The target is the paired amphipathic helix from Cordyceps militaris.

Target sequence: MEKQLAEETPGPGFDPAALNGPLSFVLDVQKRLESQPETYQSFLASFQEYQKALASPDASKDKHLAALRTKVVSLLQDHPDLSKEFEQYFAPNK

Starting minibinder: DELEEELKEIAKELLEEYSEEIKEELKEAGGENIAQVLFLIIADILFKFVDAVEKKSGKEVSPKDARTILAIIAETIKEIIKEIASQ

However plausible they seem, all structures and binding effects described here are computed, not measured.

## Positions 30, 38 and 48

What does G30T+L38T+K48L do to the starting design, our first template? Predicted affinity decreases sharply. Binder Leu38 rests against target Ala18, Leu19 and Pro22, whereas the smaller, polar Thr38 meets Pro22 and Leu23 in a shifted pose. Lost hydrophobic cover may be responsible, though three substitutions share the result.

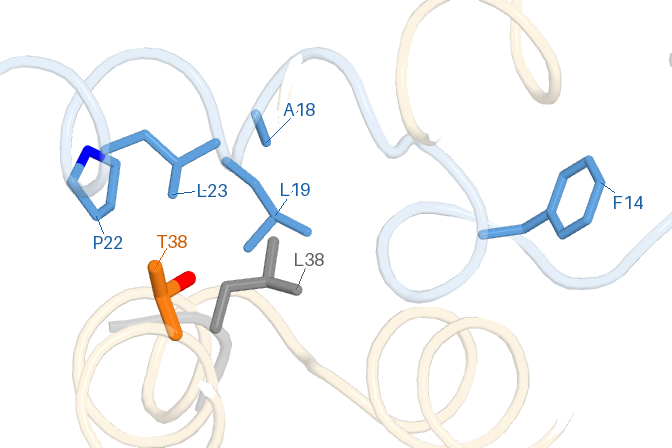
L38T beside target Ala18, Leu19, Pro22 and Leu23, with the old side chain gray, the new orange and target residues blue. In every panel, a dashed line is a polar contact in that particular model; some don't hold up in repeat predictions, and the text doesn't count them.

## Positions 27, 36 and 39

How does K27R+Q36M+F39L compare? Predicted affinity holds about level, so the template stays. Binder Phe39 sits among target Phe25, Val26, Phe43, Phe47 and Phe90; Leu39 finds Phe25, Phe86 and Tyr89, apparently adequate nonpolar company. Binder Met36 still touches target Tyr89 but loses glutamine's hydrogen bond to its backbone.

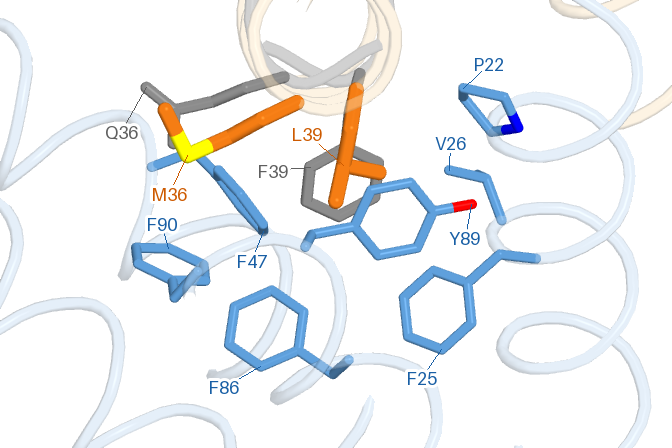
F39L+Q36M near target Phe25, Phe86, Tyr89 and Phe90.

## Positions 35, 39 and 46

And the polar set A35Q+F39N+L46D? Predicted affinity decreases greatly, and no reliable complex emerges. The template's Phe39 and Leu46 cover the target's aromatic cluster and Leu44, respectively. Burying asparagine and aspartate there would probably strip away their water without supplying polar partners.

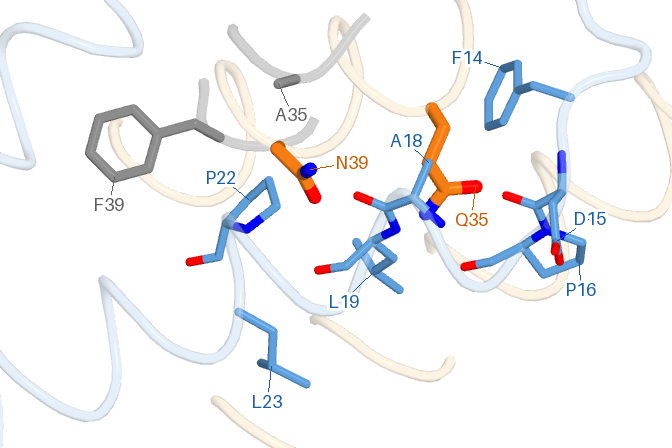
F39N+A35Q laid onto the template's pose, near target Ala18, Leu19 and Pro22.

## Positions 39, 46 and 78

What follows from F39V+L46W+K78M? Predicted affinity is essentially unchanged, and the template stands. Although the binder shifts, its Val39 retains target Val26, Phe47 and Phe90, and its Trp46 retains Leu44. Binder position 78 trades target Pro16 and Leu19 for Asn20 and Leu23. Hydrophobicity seems to matter more than an aromatic ring at 39.

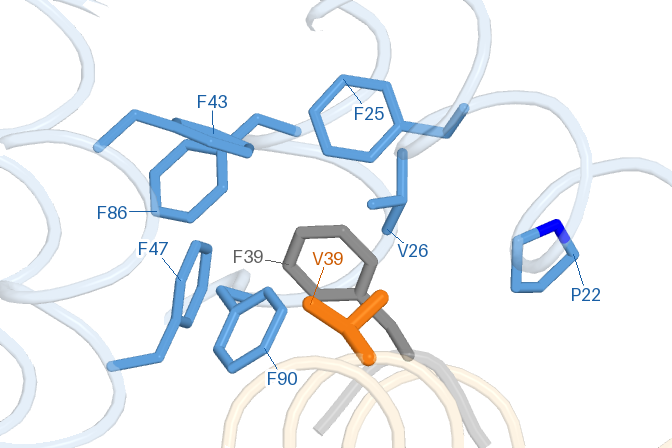
F39V among target Val26, Phe47 and Phe90.

## Positions 36 and 39

Now what about Q36L+F39S? A large decrease in predicted affinity results, with no dependable pose. Leucine cannot reproduce the side-chain hydrogen bond from binder Gln36 to target Tyr89, but the Met36 variant tolerates that loss. Small, polar Ser39 is therefore the likelier cause.

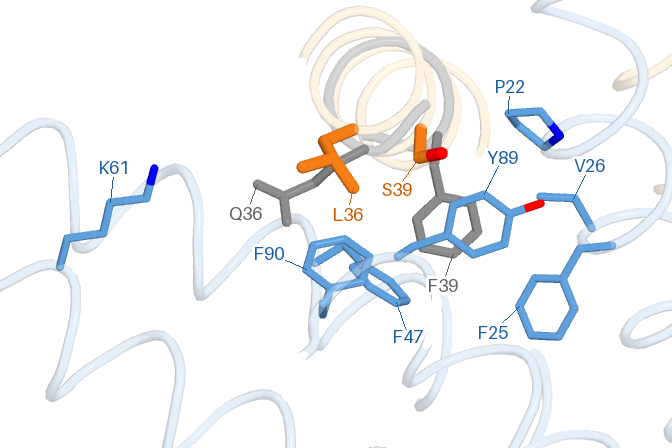
F39S+Q36L laid onto the template's pose, near target Phe25, Phe47 and Tyr89.

## Positions 26 and 30

How does L26K+G30F fare? Predicted affinity decreases steeply. Binder position 26 only grazes target Phe14 either way, and position 30 loses a faint contact with target Gly11, which explains little. Packing on target Ala18, Leu19 and Leu23 loosens elsewhere, perhaps because the binder's loop needs glycine's flexibility.

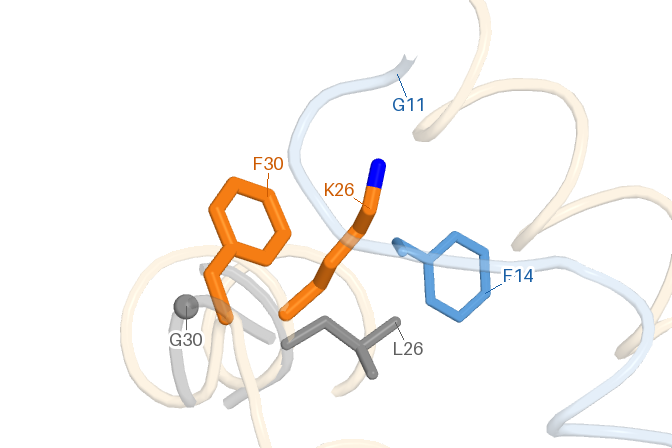
G30F+L26K beside target Gly11 and Phe14.

## Positions 31, 77 and 81

What would you expect of G31T+I77R+I81F? Predicted affinity decreases markedly, and the binder cannot be placed with confidence. Its original Ile77 covers target Leu19, while its Ile81 covers Phe14 and Pro16. A charge and a bulky ring may fit this nonpolar patch poorly, though another loop glycine also disappears.

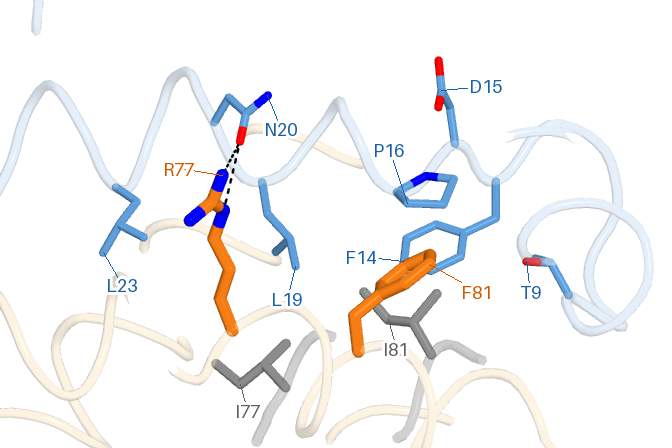
I81F+I77R near target Phe14, Pro16 and Leu19.

## Positions 38 and 61

Where does L38V+V61I lead? To a large decrease in predicted affinity. The pose moves, and binder Val38 exchanges target Ala18 for Leu23, while binder Ile61 loses a glancing contact with target Gln41. Like threonine, valine is shorter than leucine and branches next to the backbone, which may suit this helical site less well.

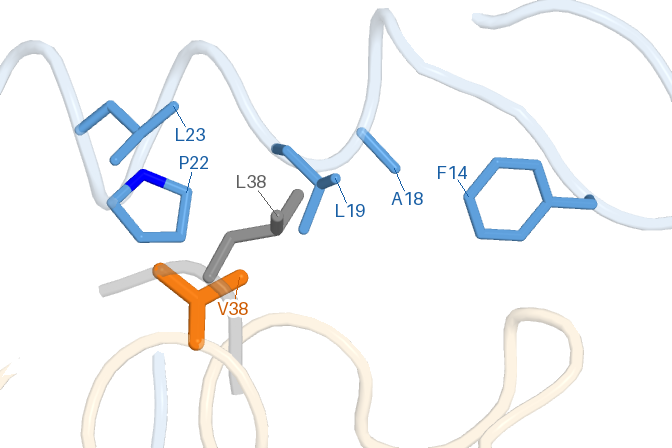
L38V beside target Ala18, Leu19, Pro22 and Leu23.

## Positions 43, 67 and 81

What happens with A43L+R67I+I81L? Predicted affinity increases, and this variant becomes the template. Binder Ala43 reaches only target Phe47; leucine adds Val26 and Phe43, plausibly filling spare hydrophobic space. Binder Ile67 keeps target Leu27 and adds Gln30 and Lys31, while Leu81 keeps its predecessor's partners. No substitution can claim the gain alone.

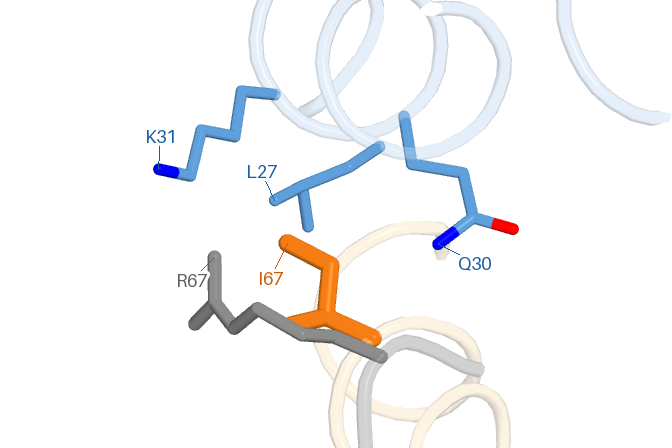
R67I beside target Leu27, Gln30 and Lys31.

## Positions 44, 50 and 67

How does this template respond to D44E+V50I+I67L? Its predicted affinity decreases sharply. Binder Leu67 leaves target Leu27 and Lys31 for Tyr40, with a backbone hydrogen bond to Gln30. Positions 44 and 50 have little contact to lose, but binder Ile42, Leu43 and Leu46 each shed hydrophobic packing, suggesting that conservative substitutions can unsettle the wider fit.

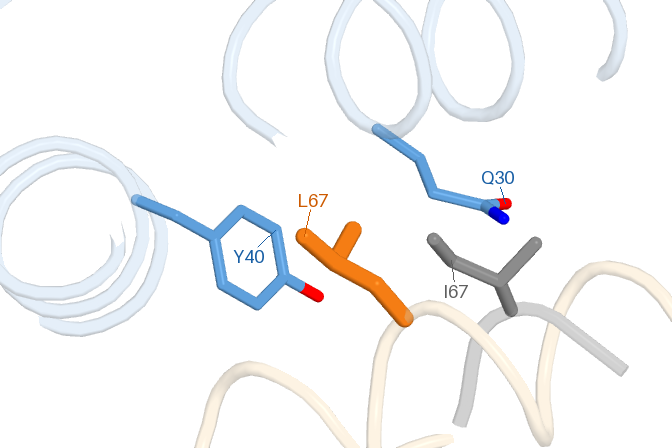
I67L near target Gln30 and Tyr40, with the old binder laid onto the new pose.

## Positions 38 and 74

And L38I+A74G? Predicted affinity decreases. Binder Ile38 keeps target Ala18 and Leu19 and even adds Pro22, but binder Gly74 only brushes target Leu23, which alanine covers. Removing that methyl group may cost both packing and helix stability, and isoleucine's branching could contribute.

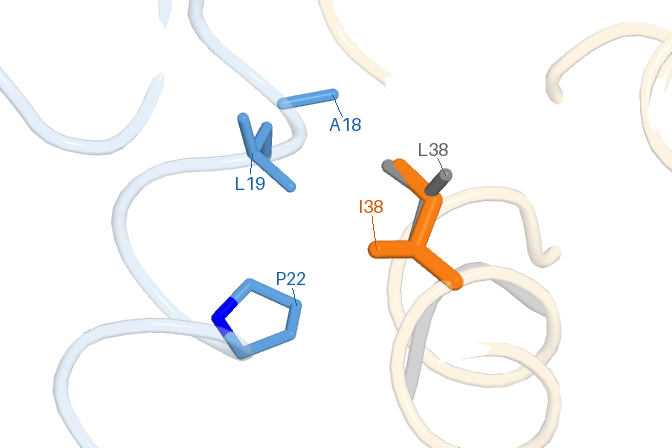
L38I beside target Ala18, Leu19 and Pro22.

## Positions 70 and 81

What comes of L70R+L81M? Here predicted affinity decreases. Binder Leu70 lies on target Leu23, Val26 and Leu27; in a shifted pose, arginine instead touches Leu44 and hydrogen-bonds to Gln41. Binder Met81 leaves target Phe14 and Pro16 for Leu19. The new bond apparently cannot repay the lost packing.

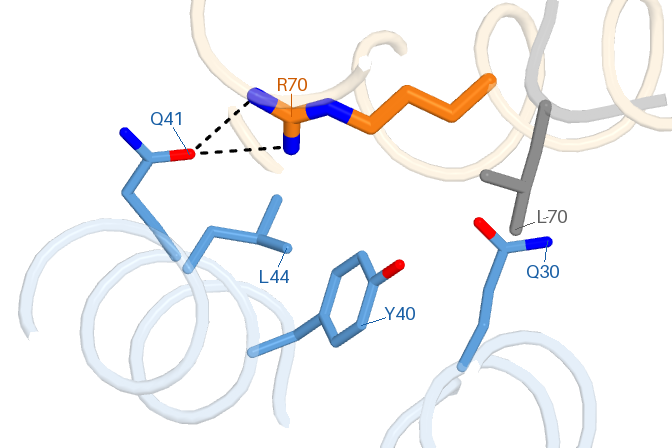
L70R near target Gln41 and Leu44, with the old binder laid onto the new pose.

## Positions 42, 77 and 81

How about I42T+I77V+L81I? The decrease in predicted affinity is large. Binder Ile42 spans target Leu19, Pro22 and Val26, whereas threonine meets only Leu23. As the binder slides, its Val77 trades target Leu19 for Leu23, and its Ile81 trades Phe14 for Leu19. Smaller side chains at 42 and 77 probably leave this surface underfilled.

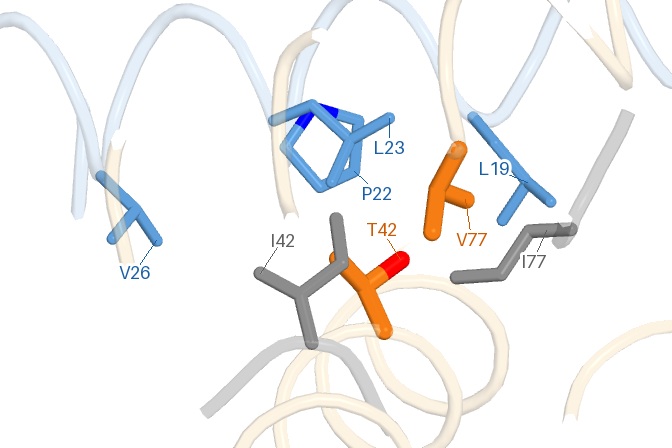
I42T+I77V beside target Leu19, Pro22, Leu23 and Val26.

## Positions 47 and 67

What is the effect of F47L+I67V? Predicted affinity decreases. Binder Leu47 keeps target Leu44 and Gln48 but exchanges Ala45 for the target's own Phe47. Binder Val67 holds target Leu27 while losing Gln30 and Lys31. Both side chains shrink, so reduced reach is a reasonable explanation.

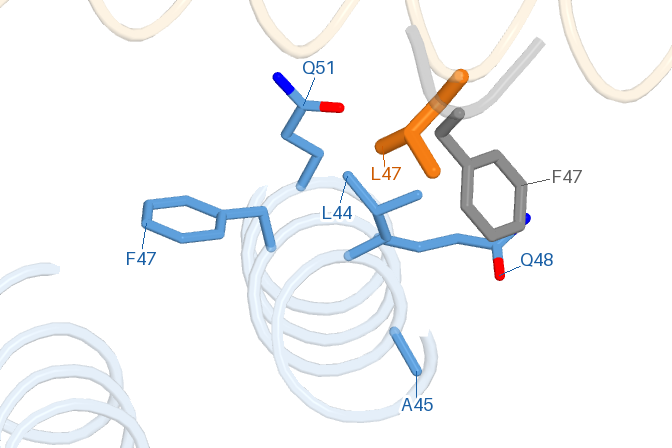
F47L near target Leu44, Ala45, Phe47 and Gln48.

## Positions 26 and 70

What do two tyrosines, L26Y+L70Y, bring? Predicted affinity decreases greatly. Binder Tyr26 gains packing against target Gly13 and Phe14, but the pose changes and binder Tyr70 abandons target Leu23, Val26 and Leu27 for Tyr40 and Leu44. Like arginine, tyrosine may be too large and polar for leucine's niche.

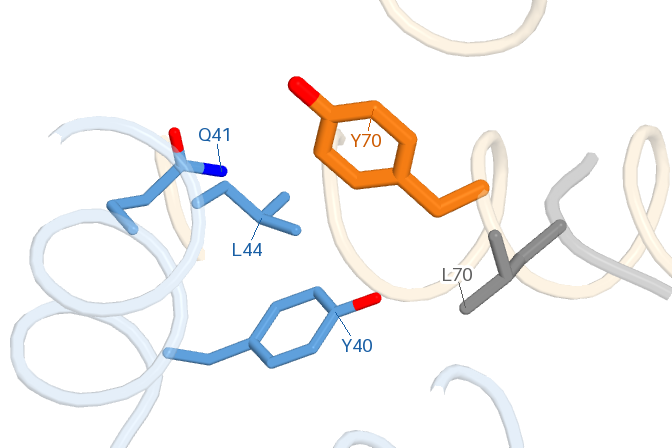
L70Y near target Tyr40 and Leu44, with the old binder laid onto the new pose.

## Positions 50 and 81

Where does V50S+L81I take us? Predicted affinity increases, and both substitutions enter the template. Binder Val50 merely skims target Gln41 and Leu44, whereas serine hydrogen-bonds to Gln41, which also gains a backbone hydrogen bond with binder Val61. The restored Ile81 keeps target Phe14 and Pro16 and adds Leu19. Either the polar pairing or the extra packing could help.

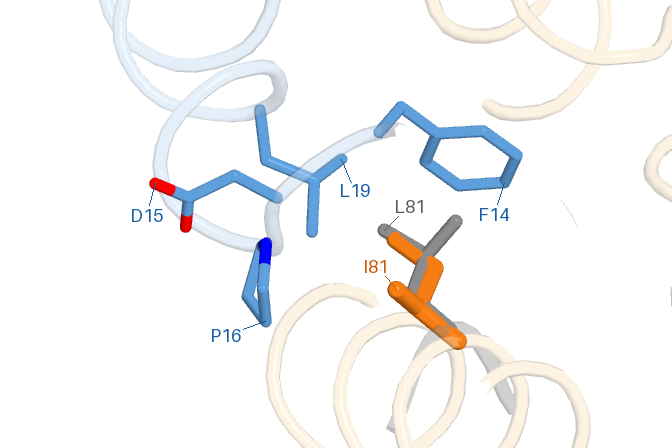
L81I beside target Phe14, Pro16 and Leu19.

## Positions 35, 65 and 67

What does A35E+D65M+I67R do? It increases predicted affinity and becomes the template. Binder Arg67 keeps target Leu27, swaps Gln30 for Lys31 and forms a salt bridge with Glu34. Binder Glu35 touches target Tyr89 as alanine does, and binder Met65 has no stable contact. The charge pair may contribute, but the starting design's Arg67 lacks it, so context seems to matter.

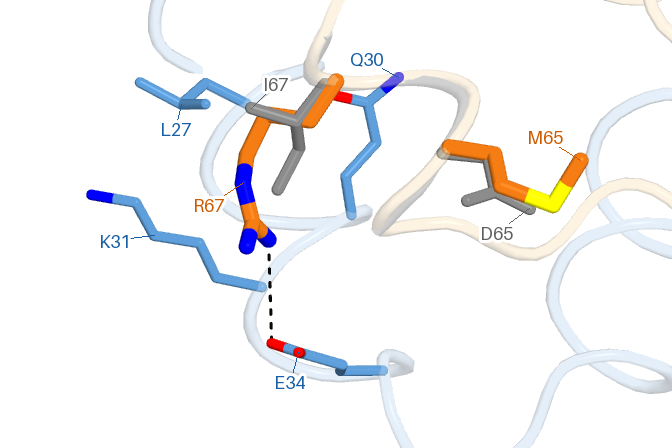
I67R+D65M near target Leu27, Lys31 and Glu34.

## The design and its lessons

The best design carries A35E+A43L+V50S+D65M, with positions 67 and 81 back at their starting residues, and its predicted affinity is far above the starting design's.

Final sequence: DELEEELKEIAKELLEEYSEEIKEELKEAGGENIEQVLFLIILDILFKFSDAVEKKSGKEVSPKMARTILAIIAETIKEIIKEIASQ

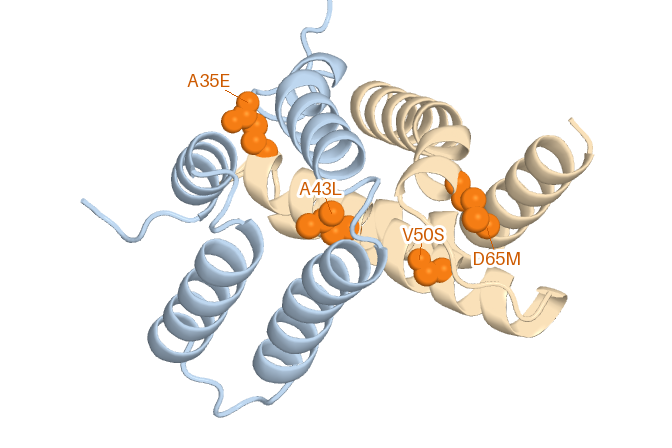
The final complex, with the target pale blue, the binder pale orange and side chains that differ from the start as orange spheres.

The predictions favor a hydrophobic face on the binder's second and third helices. Binder Phe39 and Leu43 occupy the target's aromatic cluster around Phe47, with leucine or valine apparently tolerated at 39. Binder Leu38, Ile42, Leu70, Ala74, Ile77 and Ile81 cover the target's nonpolar stretch from Phe14 to Leu27, while binder Leu46 and Phe47 cover target Leu44.

Polar side chains are favored where they have partners: binder Gln36 with the backbone of target Tyr89, Ser50 with target Gln41, and Arg67 with target Glu34. Although every variant combines substitutions, the predictions argue against polar residues at 39, 42 or 77, branching next to the backbone at 38, large polar groups at 70, and replacing the loop glycines at 30 and 31.